Mutations in a minibinder against 6,7-dimethyl-8-ribityllumazine synthase

The target was bacterial 6,7-dimethyl-8-ribityllumazine synthase.

Target sequence: MNCKEYSGQLDAKGLRFGIVVSRHNDLFTGQLLKGALDCLARHGADEKDVAIVWVPGAYEQPLALKKLAQVGKCHALIALGAVIQGATSHAGLINAQVARALTQISLDSGIPVVDGIVAAENLDQAIERCGSKAGNQGWNAAQTAIEMASLMQILK

Starting binder: GSSSVRIYIQIIIDDDDEVEIIVENEDTGEEEEYEIEYDDVLFVLKDIVKEYAEDENAIFRIEIIRGGNVYKYEMEVRYSDGKKQTYIRQV

This is the structural model for those sequences.
């Protein structure tokens, strides 16, 4: 069968992005942000077309993202955060609740919202996911955002 | 009772993303200082933890100073039955 196929491009030229970054665990989230910005820059994004919004923690991500989606200037949104499981923390529940909210915002707005919030059980996992270009989830989230933003332009 | 090595780590990140790390062994008072790039902070932190907690229980008090804010963590490394377990919490 010869089906029509649609694919986004990894070309960020002319695309606008909003990044919401949690300040909680900002040593890790700062590294995620650097990875995301490097990915955007290397794929042609202009710094004037990237907005960075800092929020206190993971629970504050959805409201900020919803506000950015409502403004309607961005082709994609990226959530960056780090939730590290402690002896008394419920990191899995926090991440699940936030992820559900991000999905709803994306579906309600029609704007891709990419979940770049790291869930880690320990320090080694957090470093692996935040600390290298090959393993930096901020880079991966930005790459997904570029592809999805491009795809949405195609599927108009 | 068992004892743990006690290490204080201060990570100072300035407005230009230049990083100073000060490591104090709280049991001996000895200090070491590192000047590094921001992109290396997590790897240097991992190396510091490995140096003091290789096959030993350790407690790390970590302070991160950036933009006038101080973020405090306590990390504990425990060995039980030869298995390493790491616990971290924001204080």
């Amino acid at each position: 069968m010869n089906c029509k196929e649609y694919s986004g491009q990894l070309d960020a030229k002319g695309l606008r992005f909003g990044i919401v970054v949690s300040r909680h665990n900002d040593l890790f989230t700062g590294q995620l942000l650097k990875g995301a910005l490097d990915c955007l820059a290397r794929h042609g994004a202009d710094e004037k077309d990237v907005a960075i919004v800092w929020v206190p923690g993971a629970y504050e991500q959805p409201l900020a993202l919803k506000k950015l989606a409502q403004v309607g200037k961005c082709h994609a949104l990226i959530a960056l955060g780090a939730v590290i499981q402690g002896a008394t923390s419920h990191a899995g529940l926090i991440n699940a609740q936030v992820a559900r909210a991000l999905t709803q915002i994306s579906l309600d707005s029609g704007i891709p919202v990419v979940d770049g919030i790291v869930a880690a059980e320990n320090l080694d996992q957090a470093i692996e996911r935040c600390g290298s270009k090959a393993g930096n989830q901020g880079w991966n989230a930005a790459q997904t955002a570029i592809e999805m933003a491009s795809l949405m332009q195609i599927l108009k | 009772g068992s004892s743990s090595v006690r290490i204080y780590i201060q990570i100072i990140i300035d407005d230009d993303d230049e990083v100073e790390i000060i490591v104090e062994n709280e049991d001996t008072g000895e200090e070491e200082e590192y000047e590094i790039e921001y992109d290396d902070v997590l790897f240097v932190l991992k190396d510091i933890v490995k140096e003091y907690a290789e096959d030993e229980n350790a407690i790390f008090r970590i302070e991160i100073i950036r933009g006038g804010n101080v973020y405090k963590y306590e990390m504990e490394v425990r060995y039980s039955d030869g298995k390493k377990q790491t616990y971290i919490r924001q204080v």

All structures and outcomes here were predicted by computation, and none was measured.

1. The first trial made D17->P/L42->F/I88->F in strand 2, helix 1 and strand 6 of the starting binder, which had no reliable placement on the target. Predicted binding got worse. The variant could not be placed either, so no contacts explained the decline.

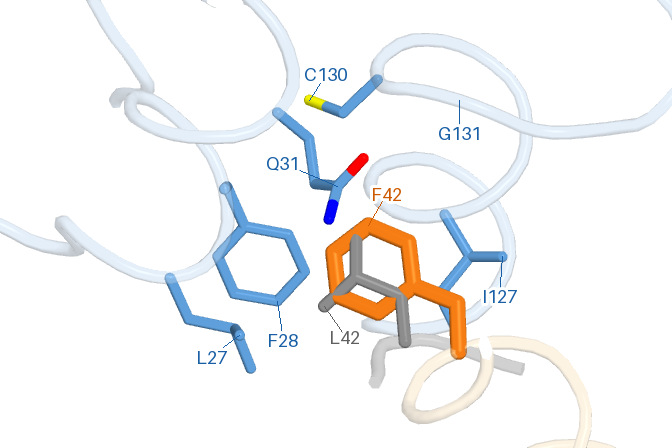
Binder mutation L42->F, old side chain gray and new orange, with target L27, F28, Q31, I127, C130 and G131 in blue. The close-ups each come from a single predicted structure, whose polar contacts are dashed; the description keeps to bonds found in a majority of the models.

2. The I88->L variant was built from the starting design, where I88 had no defined partners. It was modelled as about equally strong. Exchanging these similar hydrophobic residues left the binding mode unresolved.

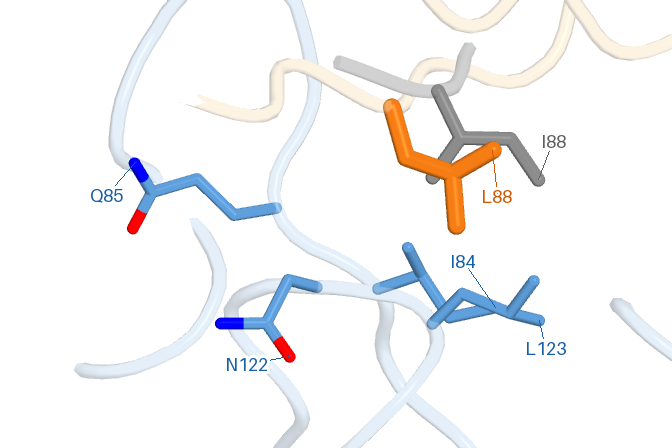
Binder mutation I88->L with target I84, Q85, N122 and L123.

3. The starting binder was changed by D39->E/K46->A/Y71->W, at helix 1 and strand 5 positions with no assignable contacts. Essentially no net effect on binding was predicted. The placement remained uncertain, and the mutations were dropped.

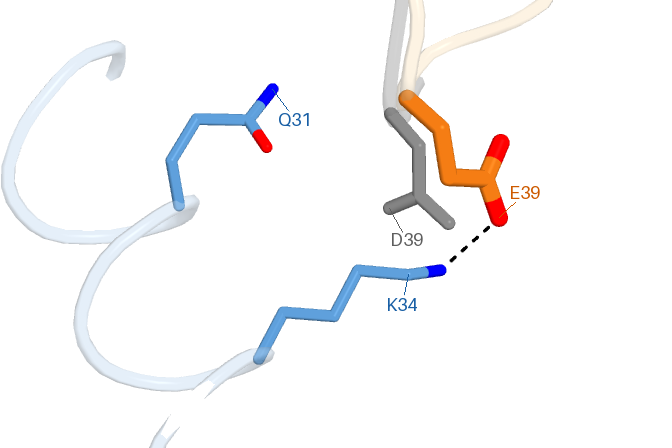
Binder mutation D39->E with target Q31 and K34.

4. Next came Y38->H/L42->M/Y73->L, also in helix 1 and strand 5 of the unplaced starting binder. The predicted outcome was a loss of affinity. No dependable complex emerged to show why.

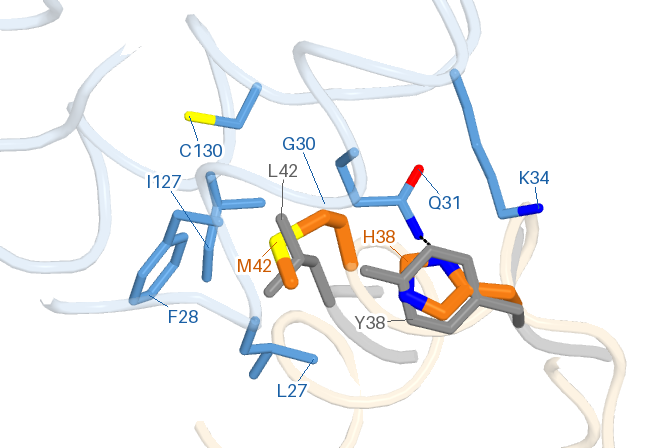
Binder mutations Y38->H/L42->M with target residues including L27, F28, Q31 and K34.

5. I64->D put an acid in strand 4 of the starting binder, replacing an isoleucine with no established contacts. Predicted binding got much better, and this became the best design so far. The binder now had a defined position on the target. Its D64 lay near the like-charged target D26, however, so the local contact did not explain the gain.

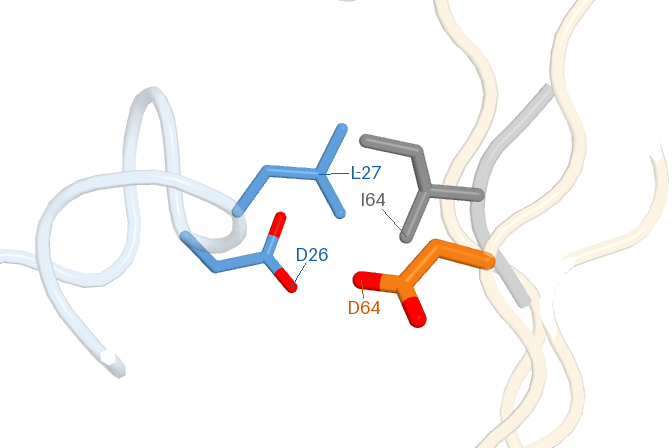
Binder mutation I64->D with target D26 and L27.

6. The L42->V/K46->Y/Y73->M variant was built from that design. Binder L42 had nestled among target L27, F28, Q31, I127 and C130, and binder K46 against target I127. Binder Y73 had touched target N25 and L27 and hydrogen-bonded to D26 and the D26 and L27 backbone. The variant was modelled as much weaker. It lost its defined placement, possibly through poorer filling by valine or the missing Y73 hydroxyl, though no mutation was isolated.

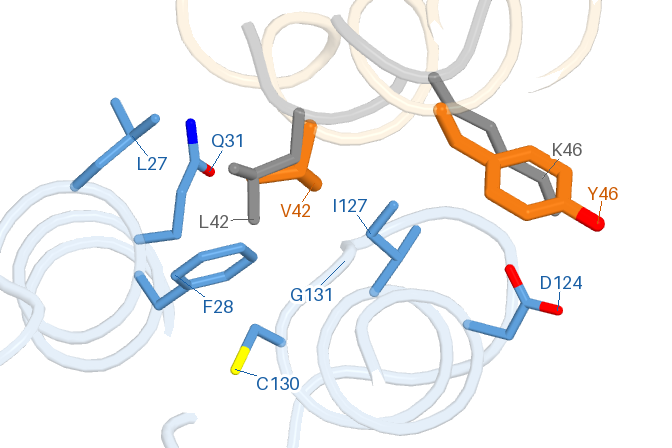
Binder mutations L42->V/K46->Y with target residues including L27, F28, D124 and I127.

7. The binder was changed by F43->D/K46->A/D64->I. Its helix residues F43 and K46 had both touched target I127, the ring also reaching target G131 and S132, while its D64 had sat near target D26. Severe impairment of binding was predicted. The placement became uncertain again, which undoing trial 5 might alone have caused, although lost helix packing could have contributed.

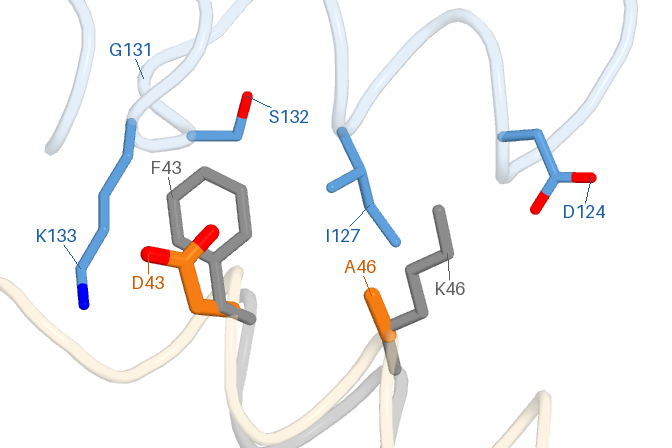
Binder mutations F43->D/K46->A with target D124, I127, G131, S132 and K133.

8. I11->V/L42->Q altered binder I11 in strand 1, which had grazed target L27, and binder L42, seated against target L27, F28 and I127. The prediction was a large loss of affinity. No reliable complex remained, plausibly because a polar amide suited that hydrophobic patch poorly, though binder V11 could also have mattered.

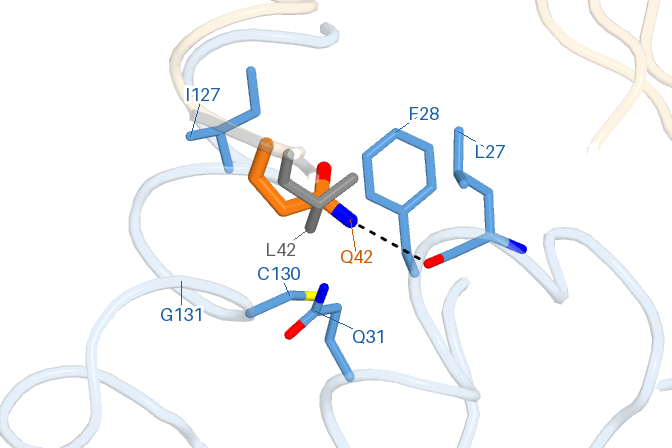
Binder mutation L42->Q with target L27, F28, Q31, I127, C130 and G131.

9. Q90->R replaced a glutamine in binder strand 6 that had hydrogen-bonded to the backbone of target N25. Predicted binding got much worse. The binder no longer docked convincingly, suggesting that the longer, charged arginine could not reproduce the amide's fit against this loop.

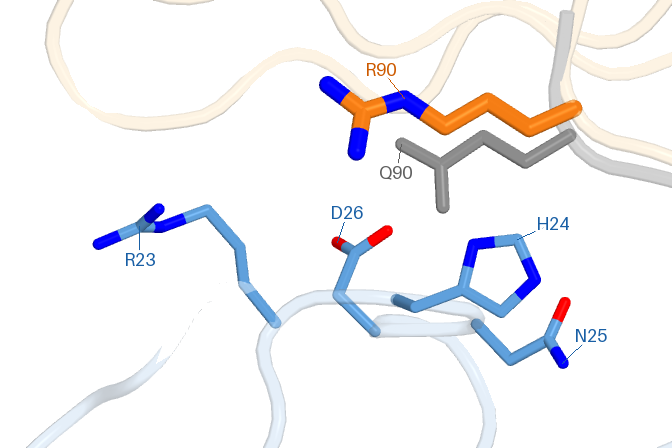
Binder mutation Q90->R, overlaid on the earlier design's pose, with target R23, H24, N25 and D26.

10. The F43->I/Y73->L variant removed two binder rings, the first lying on target I127, G131 and S132, the second along target N25 to L27. It was predicted to be a far weaker binder. Binder I43 only brushed target G131, and binder L73 scarcely reached target N25. Binder V49 gained contact with target L123, but binder R66 lost its salt bridge to target D26. The smaller side chains probably covered these surfaces less well.

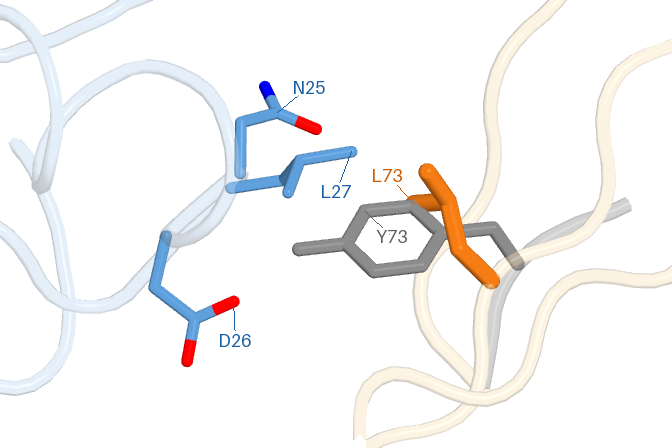
Binder mutation Y73->L with target N25, D26 and L27.

11. The binder was changed by Y38->T/Q90->N. Its Y38 had rested on target G30, Q31 and K34, hydrogen-bonding with Q31, and its Q90 had bonded to the target N25 backbone. Modelled binding was greatly impaired. No clear placement survived, perhaps because one or both shorter side chains could not reach their partners.

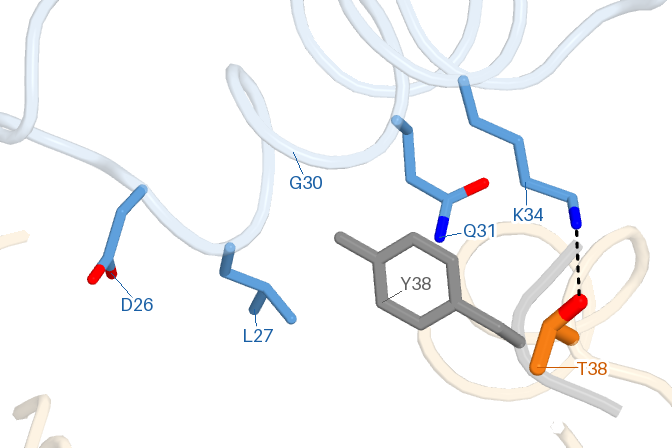
Binder mutation Y38->T with target D26, L27, G30, Q31 and K34.

12. Y71->V/T86->L changed binder strands 5 and 6, where the old residues had touched target D26 and L123, respectively. A gain of affinity was predicted, and both mutations were kept. Binder V71 made no lasting contact, while binder L86 packed against target L123 and formed a backbone-to-backbone hydrogen bond with it. Binder K50 gained a salt bridge to target D124 and binder Y87 met target E121 and N122, although binder Y73 lost a hydrogen bond to target D26. Closer seating of strand 6 may have explained the gain.

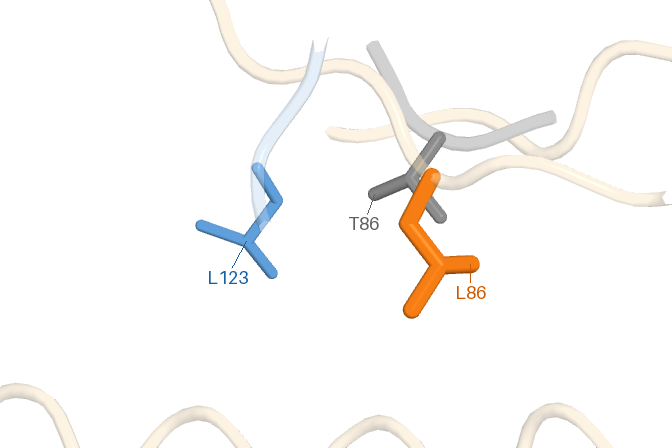
Binder mutation T86->L with target L123.

13. F43->D was tried alone on the new best design so far, where binder F43 had no persistent target contact. Predicted binding got worse. Binder D43 touched target S132, but binder K46 and K50 lost salt bridges to target D124, and the backbone bond to target L123 disappeared. The added charge may have shifted the helix or diverted its lysines.

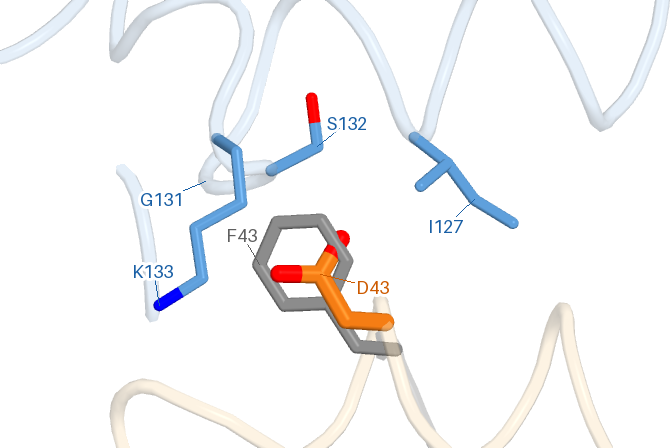
Binder mutation F43->D with target I127, G131, S132 and K133.

14. The I7->V/M75->I/L86->M variant was built from the trial 12 design. Binder I7 in strand 1 had lacked a steady partner, while binder M75 in strand 5 and L86 had both engaged target L123. The variant was modelled as the stronger binder and was carried forward. Binder I75 still touched target L123, and binder M86 kept the backbone bond while leaning on target D124. The contacts gained by binder K50 and Y87 were lost, so the interface offered no clear explanation.

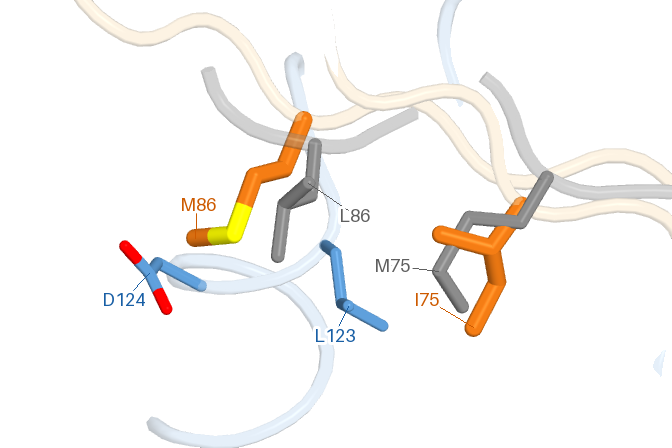
Binder mutations M75->I/L86->M with target L123 and D124.

15. That binder was changed by D39->E/F43->D/Q90->R. The old residues had, respectively, salt-bridged to target K34, covered target G131 and S132, and engaged target H24 and the N25 backbone. Strong impairment of binding was predicted. Their replacements merely skimmed target Q31, K133 and R23, and binder Y73 and M86 lost packing against target N25 and D124, respectively. F43->D and Q90->R had each been unfavorable alone, so the role of D39->E stayed unclear.

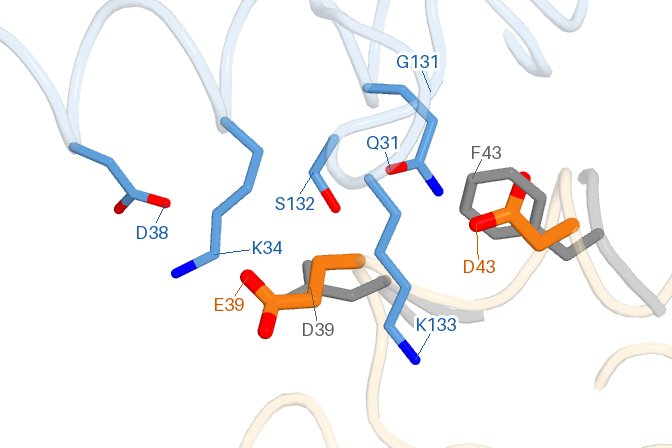
Binder mutations D39->E/F43->D with target Q31, K34, D38, G131, S132 and K133.

16. Y38->H replaced the binder tyrosine that had lain across target G30, Q31 and K34 and hydrogen-bonded with Q31. The predicted outcome was a large loss of affinity. Histidine still bonded to target Q31 and touched K34, but no longer packed against G30 or Q31. Target K34 also switched its salt bridge from binder D39 to binder D17. The larger ring apparently supplied packing that hydrogen bonds could not replace.

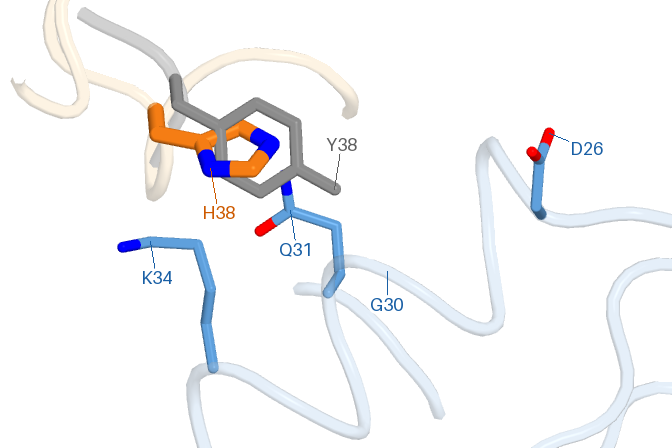
Binder mutation Y38->H with target D26, G30, Q31 and K34.

The best design overall came from trial 14 and differed from the start by I7->V/I64->D/Y71->V/M75->I/T86->M. It had a confidently modelled interface and far better predicted binding than the start.

Final binder: GSSSVRVYIQIIIDDDDEVEIIVENEDTGEEEEYEIEYDDVLFVLKDIVKEYAEDENAIFRIEDIRGGNVVKYEIEVRYSDGKKQMYIRQV

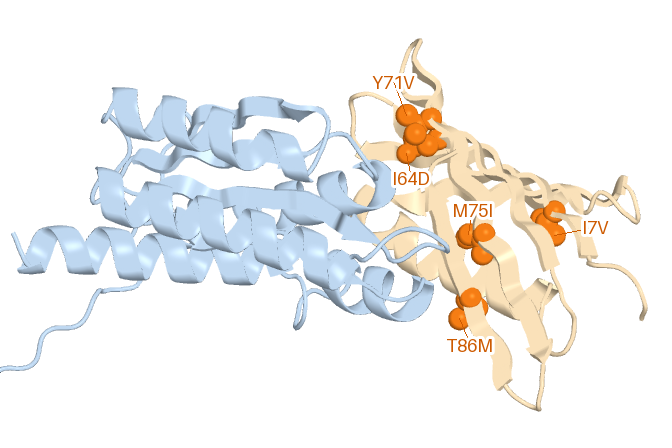
The final complex, with the target pale blue, the binder pale orange and side chains that differ from the start as orange spheres.

On binder helix 1, the predictions favored tyrosine at 38 across target G30, Q31 and K34, and leucine at 42 in the hydrophobic patch around target L27, F28 and I127. The favored helix also had aspartate at 39 paired with target K34, phenylalanine at 43 over target G131 and S132, and lysine at 46 against target I127.

On the binder's sheet, they favored tyrosine at 73 and glutamine at 90, both able to hydrogen-bond to the target backbone between N25 and L27. Hydrophobic binder residues at 75, 86 and 88 gathered around target L123, with 86 adding a backbone bond. Aspartate at binder position 64 was strongly favored without an evident reason.

The predictions argued against histidine at binder position 38, aspartate at 43 and arginine at 90, each tested alone. Replacing binder L42 or Y73 was also disfavored every time, though only tried alongside other mutations.